Engineer: What chemical problem does this site pose?

Analyst: The target, a cytosolic protein from Tumebacillus, or possibly one domain of it, offers a strand edge beside a patch of aromatic and aliphatic side chains. A binder has to satisfy backbone hydrogen bonds along the edge while covering the greasy patch and accommodating its polar neighbors. All structures and binding effects here are predictions from computer-built interfaces, not measurements.

Engineer: The target sequence is: MPRHIYNESYEECRSRFVTLVTDYCQYDLVVNYTSHFYGKALILHVQTKRFGVFDIHEVRDLQLLCDKLGIANLEDAQIVSDYLEDVMPTVYKTHEI

The starting minibinder, with 82 residues, is: GKERMRYKVSDDIVADVEMDDTHVTVTITNRKSGQVVRQRNPISDAEVRDLFADAFIEARAEQMRKDAGDDDVSVSLTPLPN

Here is the predicted structure of the unmutated complex.
Amino acid sequence: MPRHIYNESYEECRSRFVTLVTDYCQYDLVVNYTSHFYGKALILHVQTKRFGVFDIHEVRDLQLLCDKLGIANLEDAQIVSDYLEDVMPTVYKTHEI
Amino acid sequence: GKERMRYKVSDDIVADVEMDDTHVTVTITNRKSGQVVRQRNPISDAEVRDLFADAFIEARAEQMRKDAGDDDVSVSLTPLPN
Repeated sequence: MPRHIYNESYEECRSRFVTLVTDYCQYDLVVNYTSHFYGKALILHVQTKRFGVFDIHEVRDLQLLCDKLGIANLEDAQIVSDYLEDVMPTVYKTHEI
Repeated sequence: GKERMRYKVSDDIVADVEMDDTHVTVTITNRKSGQVVRQRNPISDAEVRDLFADAFIEARAEQMRKDAGDDDVSVSLTPLPN
């Protein structure tokens, strides 16, 4: 496989680990901050082993959270959404040094 | 312990995973395009390292397919023998 041009990217990244407890259950979430998804974050729900790549608008979509992350109900999805909204990377800060 | 695993993700995409007690490092190579993505992530819980590796591989390989305009290839994680 001869290639004379390589398109390589390397990242040492950080993840936020959070436990959210609702009246119904516990959610252990991993929010991975990375450049590999163009400003979106990879979010993993440990209990269900489900994950998705989300931007700030997508974490506000409660049905999408339920569908992608296996959130138990819309009430819990609202709680998860409120938290994620506060910790998602913002595109508006990409021009700051 | 340090662990290494290799996965065939699709015909053109291979993933290499390295784990130790504190980090997971995932390298995803698209052999057709020459694109290589490598991420090192501090995760202290062994189960979470495994889950994260699977999630990152699937999500990033799908993004690589979208970036390349290749919409006819399925993505799966098939372990390769050592």

How do they meet?

Analyst: In the model, binder Val36, Arg38 and Arg40 pair their backbone with the target strand from Asn7 to Cys13. A binder helix, including Leu51, Phe52 and Phe56, covers target Phe37, Leu42, Leu44 and nearby residues. This design is the current lead, and each mutant is built on and compared with the lead of the moment.

Engineer: Would the binder mutations p.Leu51His + p.Ala55Lys strengthen its grip?

Analyst: No, the predicted grip is far weaker, with no reliable binding pose. In the lead, binder Leu51 rests on target Leu44, Val46 and Lys49, and binder Ala55 on target Phe51. Polar and charged replacements probably suit this oily surface poorly, though their effects cannot be separated.

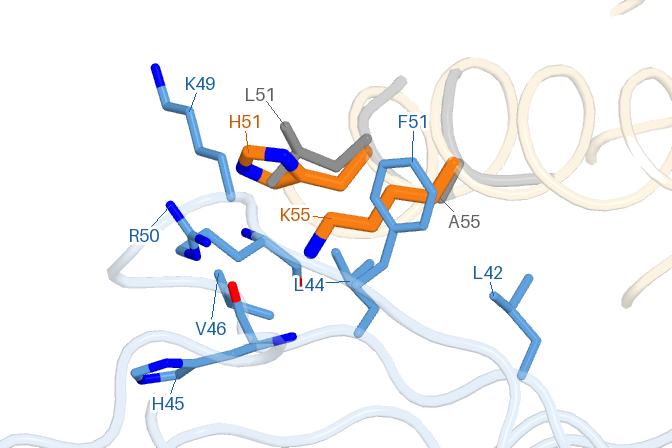
The p.Leu51His + p.Ala55Lys mutant is overlaid on the lead's pose near target Leu44, Val46 and Phe51, with old side chains gray, new ones orange and target residues blue. The close-ups each come from a single predicted structure, whose polar contacts are dashed; the text follows the consensus of the predictions, so the two can differ.

Engineer: Had p.Arg38Met been chosen, would the binder hold on more firmly?

Analyst: No, much less firmly in the prediction. Binder Arg38 pairs with the backbone of target Ser9 and Glu11, lies against Tyr10 and makes a backbone hydrogen bond to His36. Met38 keeps no consistent contact, and binder Arg40 and Leu51 lose packing too. Methionine has the same backbone, so the arginine side chain may help seat the strand.

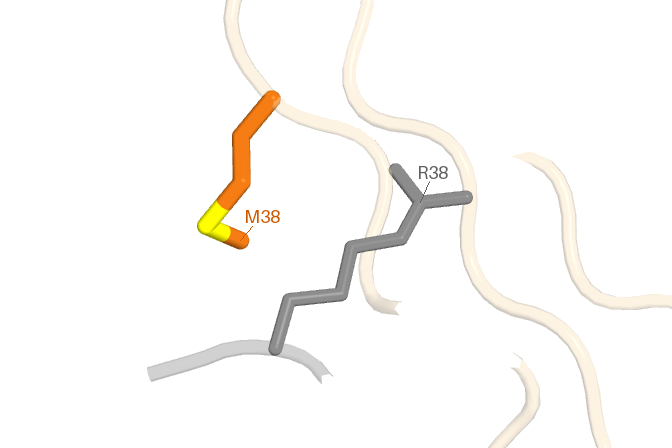
The p.Arg38Met site is shown with the old binder overlaid on the new pose and no target residue near enough to draw.

Engineer: Assume p.Phe52Tyr + p.Glu58Lys are introduced. Is binding predicted to drop?

Analyst: No, it is predicted to rise, and this becomes the current lead. Binder Tyr52 keeps the ring's packing on target Asn32 and Leu42 and adds a hydrogen bond to Asn32. Binder Lys58 leans on target Phe51 as glutamate does, while binder Gln39 gains a hydrogen bond to target Glu11. A hydroxyl finding a polar partner is a plausible explanation, but neither mutation is tested alone.

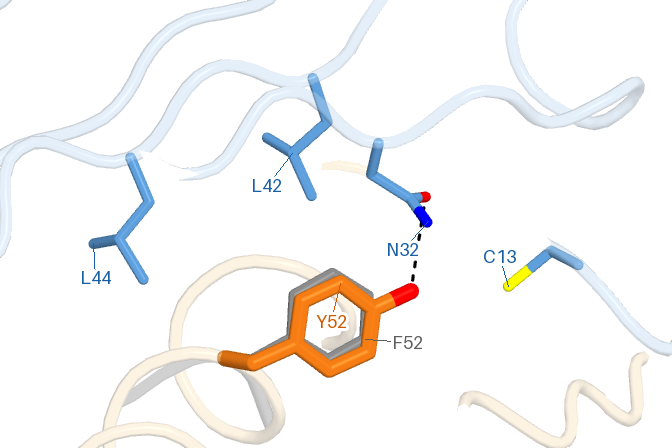
The p.Phe52Tyr site is shown with target Asn32, Leu42 and Leu44.

Engineer: Would p.Arg31Tyr + p.Gly34Leu + p.Val36Tyr + p.Gln39Arg tighten the grip?

Analyst: No, predicted binding falls sharply and the pose becomes uncertain. In the lead, binder Arg31 has no lasting target contact, Gly34 grazes target Ile5 to Asn7, Val36 pairs with target Asn7 and Ser9, and Gln39 hydrogen-bonds to target Glu11, Asn32 and Thr34. Larger side chains may crowd the strand pairing, but no single culprit emerges.

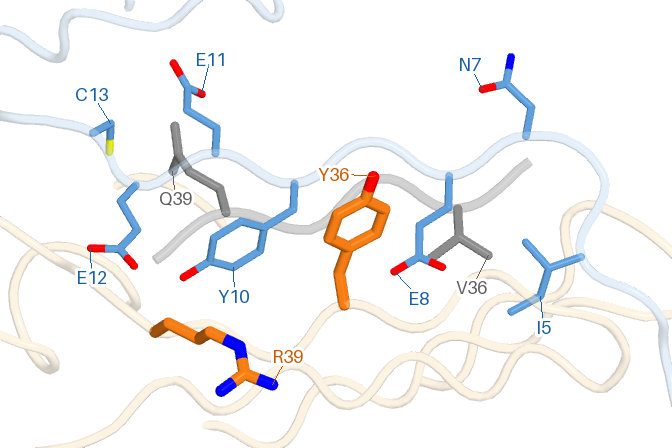
The p.Val36Tyr and p.Gln39Arg sites are overlaid on the lead's pose near target Asn7, Glu8, Glu11 and Cys13.

Engineer: With p.Tyr52Trp + p.Ala55Glu + p.Phe56His + p.Asp67Lys, would the hold be firmer?

Analyst: No, it is predicted to be far looser, without a dependable pose. The mutations remove binder Tyr52's hydroxyl, put a charge beside target Phe51, make the ring against target Phe37 and Leu42 more polar, and replace the aspartate bonded to target Tyr38. Any of these could contribute.

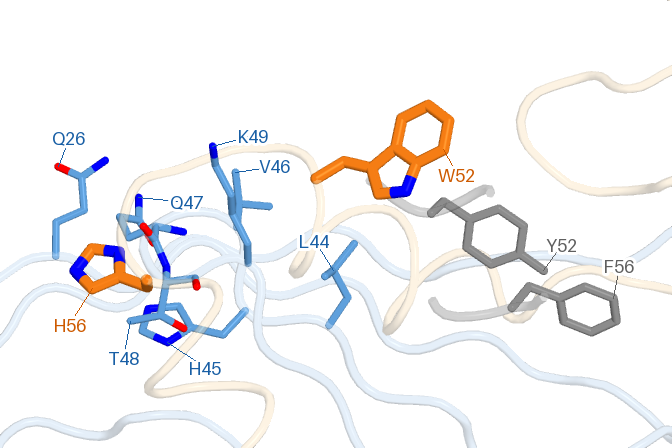
The p.Tyr52Trp and p.Phe56His sites are overlaid on the lead's pose near target Leu44, His45, Val46 and Lys49.

Engineer: Assume p.Phe56Leu is introduced. Does predicted binding drop?

Analyst: Yes, it is predicted to drop. Binder Phe56 spans target His36, Phe37 and Leu42, whereas leucine misses His36. Binder Gln39 also loses its bonds to target Glu11 and Asn32, although new ones form at binder Gly34 and Asn41. The broad, flat ring seems to fill this space better than a smaller aliphatic group.

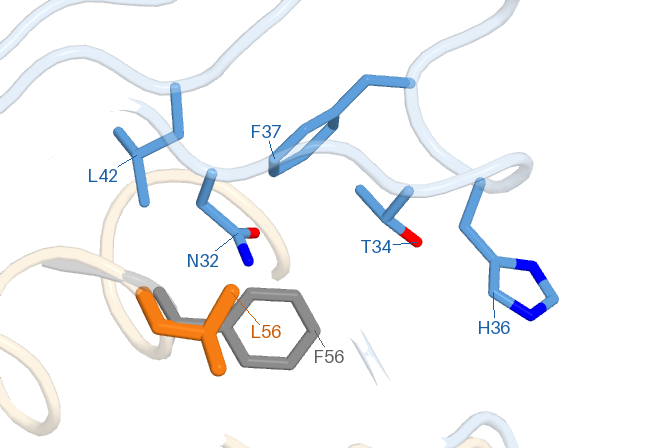
The p.Phe56Leu site is shown with target His36, Phe37 and Leu42.

Engineer: Would p.Val36Ile + p.Asn41Ala strengthen the grip?

Analyst: No, they weaken it in the model. Binder Ile36 preserves the strand pairing and trades target Ile5 for Tyr6. Binder Ala41 gives up asparagine's hydrogen bond to target Ser15 and most of its contact with Cys13, and binder Gln39 lets go of target Glu11. Those losses may outweigh small gains elsewhere, but the cost cannot be assigned to either mutation.

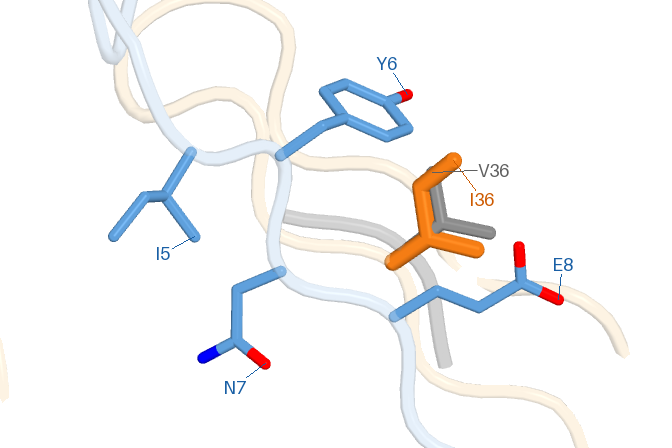
The p.Val36Ile site is shown with target Ile5, Tyr6, Asn7 and Glu8.

Engineer: Had p.Arg40Tyr + p.Pro42Trp been chosen, would it hold more firmly?

Analyst: No, far less firmly by prediction, and no convincing pose emerges. Binder Arg40 pairs with target Glu11 and Cys13 and lies along Tyr10 and Glu12, while binder Pro42 only brushes target Cys13 and Phe17. Bulky rings may not fit here, and losing proline may alter the end of the strand.

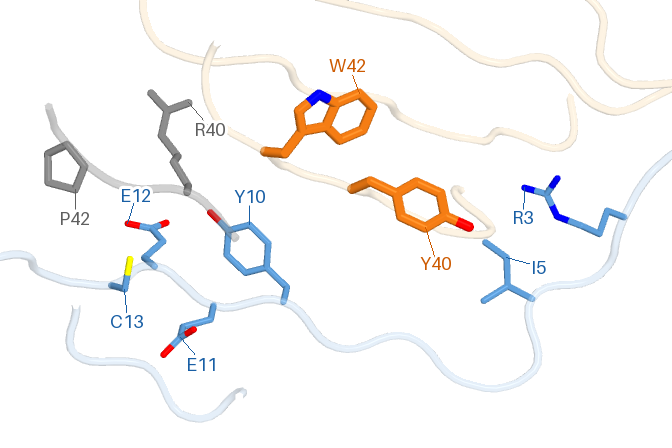
The p.Arg40Tyr + p.Pro42Trp mutant is overlaid on the lead's pose near target Tyr10, Glu11, Glu12 and Cys13.

Engineer: Assume p.Arg40Lys goes in. Is a drop predicted?

Analyst: No, binding is predicted to stay level, and the lead is unchanged. Binder Lys40 retains the backbone pairing and the packing on target Tyr10, losing only the contact with Glu12. Another long, positive side chain apparently serves about as well.

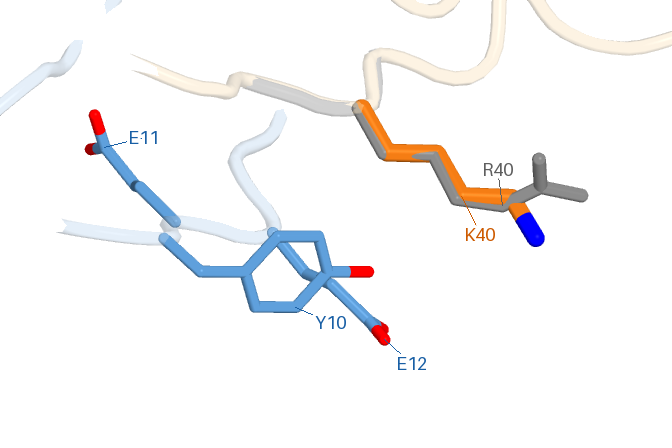
The p.Arg40Lys site is shown with target Tyr10, Glu11 and Glu12.

Engineer: Would p.Leu51Phe strengthen the grip?

Analyst: Yes, it strengthens predicted binding and becomes the current lead. Binder Phe51 keeps leucine's contacts with target Leu44, Val46 and Lys49, and also reaches His45 and the target's own Phe51. Elsewhere, binder Glu47 forms a salt bridge with target Lys49, binder Tyr52 reaches target Leu44, and binder Gly34 pairs with target Asn7. This mutation stands alone, so it earns the credit, probably because its ring covers more of the hydrophobic patch.

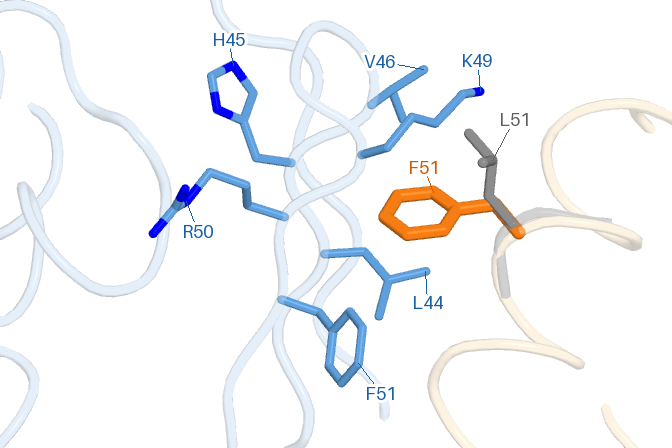
The p.Leu51Phe site is shown with target Leu44, His45, Val46, Lys49 and Phe51.

Engineer: With p.Gln35Arg + p.Val48Asp + p.Phe51Gln + p.Ala55Tyr, would the hold be firmer?

Analyst: No, the modelled hold is much weaker, with no trustworthy pose. Binder Gln35 only skims target Asn7, but the other sites face nonpolar surface. Binder position 51 loses its ring, Asp48 brings charge near target Phe17 and Val30, and Tyr55 adds bulk where alanine meets target Leu44 and Phe51. Both polarity and crowding are possible causes.

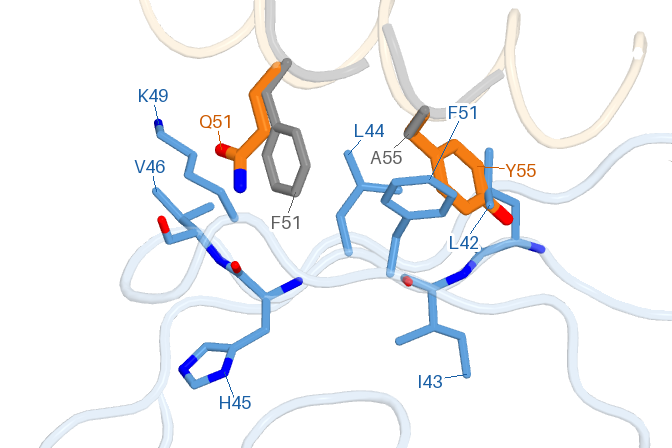
The p.Phe51Gln and p.Ala55Tyr sites are overlaid on the lead's pose near target Leu44, Val46 and Phe51.

Engineer: Assume p.Asn41Ala + p.Ile43Ala are introduced. Does predicted binding fall?

Analyst: Yes, it is predicted to fall steeply. Binder Ala41 again lacks the bond to target Ser15, and Ala43 scarcely reaches target Phe17, which isoleucine covers. Binder Pro42 moves against target Cys13 and Ser15, but binder Tyr52 loses its bond to target Asn32 and its packing on Leu42. Trimming this corner seems to disturb the helix as well.

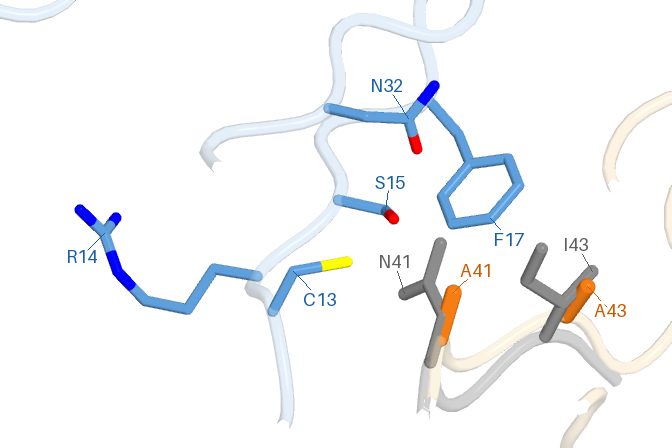
The p.Asn41Ala + p.Ile43Ala sites are shown with target Cys13, Ser15 and Phe17.

Engineer: Would p.Ala55Ser improve the grip?

Analyst: No, predicted binding stays roughly where it is, so the lead keeps alanine. Binder Ser55 touches the same target residues, Leu44 and Phe51. Small size may be what matters, although the larger residues tried here all come with other mutations.

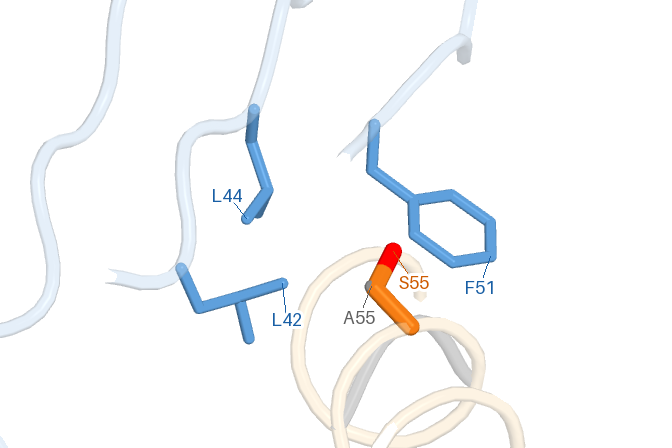
The p.Ala55Ser site is shown with target Leu42, Leu44 and Phe51.

Engineer: Had p.Pro42Ser + p.Ile43Val + p.Ala59Ser + p.Arg60Asp been chosen, would it hold more firmly?

Analyst: No, the prediction is far poorer and the pose unreliable. In the lead, binder Pro42 and Ile43 sit by target Phe17, and Ala59 meets target Phe37. Binder Arg60 lies across target His36 and Phe37 and bonds to the His36 backbone. A short, negative aspartate is unlikely to replace that, but the other mutations may share the blame.

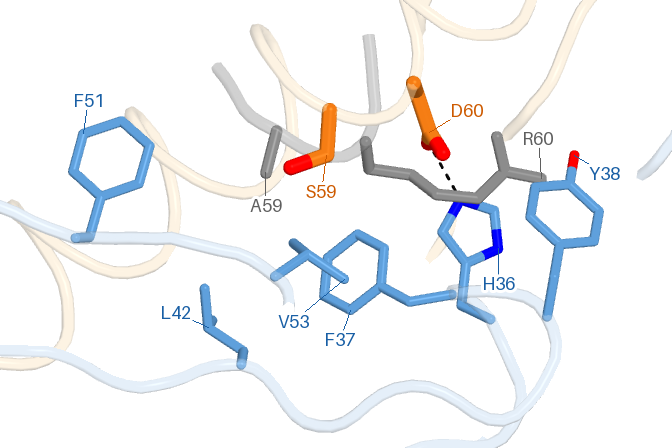
The p.Ala59Ser and p.Arg60Asp sites are shown with target His36, Phe37 and Tyr38.

Engineer: Assume p.Ala55Ser + p.Phe56Leu are combined. Is binding predicted to drop?

Analyst: Yes, a drop is predicted. Binder Leu56 again misses target His36, Ser55 shifts from target Leu44 to Leu42, and binder Tyr52 loses its bond to target Asn32 and its packing on Leu42. Serine alone is about neutral and leucine alone weakens an earlier lead, so leucine is the likelier cause.

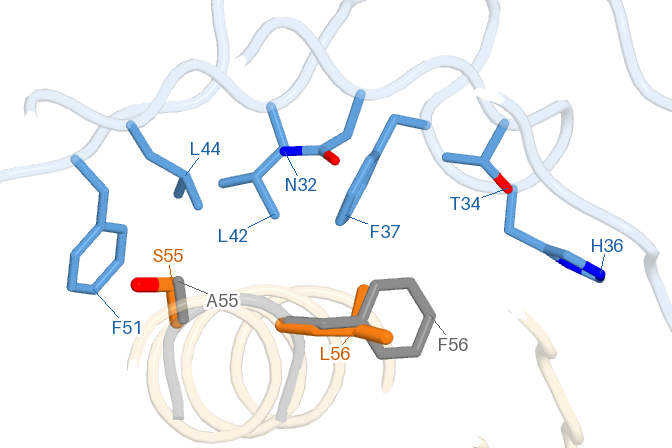
The p.Ala55Ser + p.Phe56Leu sites are shown with target His36, Phe37, Leu42 and Phe51.

Engineer: Would p.Ser10Ala + p.Lys32Arg + p.Gln35Glu + p.Gln39Leu strengthen the grip?

Analyst: Yes, the predicted grip strengthens, making this the current lead. Binder positions 10 and 32 have no steady target contact before or after, and position 35 still just grazes target Asn7. Binder Leu39 stays against target Cys13 but gives up glutamine's bonds to Glu11 and Thr34 and its contact with His36. Binder Arg60 also loses its bond to the target His36 backbone. The contacts do not explain the gain, and no single mutation can be credited.

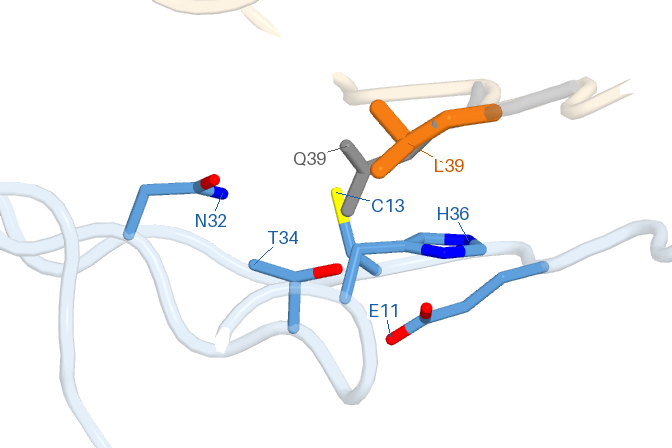
The p.Gln39Leu site is shown with target Glu11, Cys13, Thr34 and His36.

Engineer: Which design is best overall?

Analyst: That one, carrying p.Ser10Ala + p.Lys32Arg + p.Gln35Glu + p.Gln39Leu + p.Leu51Phe + p.Phe52Tyr + p.Glu58Lys. It is predicted to bind far better than the start, with a confidently modelled interface.

Its sequence is: GKERMRYKVADDIVADVEMDDTHVTVTITNRRSGEVVRLRNPISDAEVRDFYADAFIKARAEQMRKDAGDDDVSVSLTPLPN

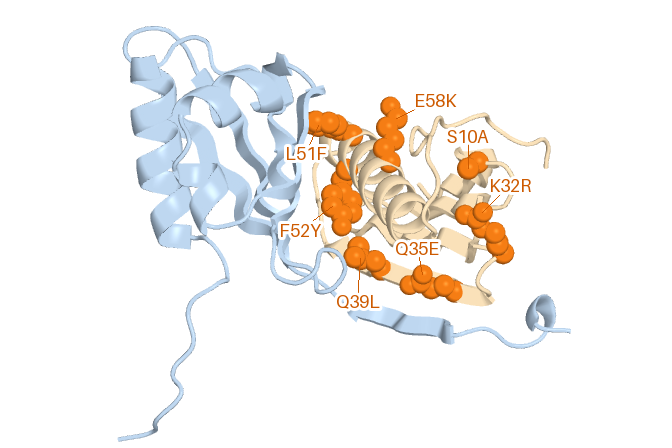
The whole final complex shows the target in pale blue, the binder in pale orange and side chains that differ from the start as orange spheres.

Engineer: What does this target want from a binder?

Analyst: The predictions favor a strand paired with target Asn7 to Cys13 through binder positions 34, 36, 38 and 40. They favor arginine at 38, either arginine or lysine at 40, Asn41 bonding to target Ser15, and Ile43 covering target Phe17. Binder position 39 can be leucine, so its side-chain hydrogen bonds look dispensable.

On the binder helix, they favor aromatic rings: Phe51 over target Leu44 and Val46, Tyr52 bonding to target Asn32, and Phe56 against target His36, Phe37 and Leu42. Binder position 55 suits alanine or serine. Around that core, the best model places binder Glu47 by target Lys49, Arg60 over target Phe37, and Asp67 by target Tyr38.

The predictions argue against replacing binder Arg38 with methionine or Phe56 with leucine, and against trimming Asn41 and Ile43 together. Less certainly, because the evidence comes from combined mutations, they disfavor bulky additions along the strand and charged or large polar groups against the hydrophobic patch.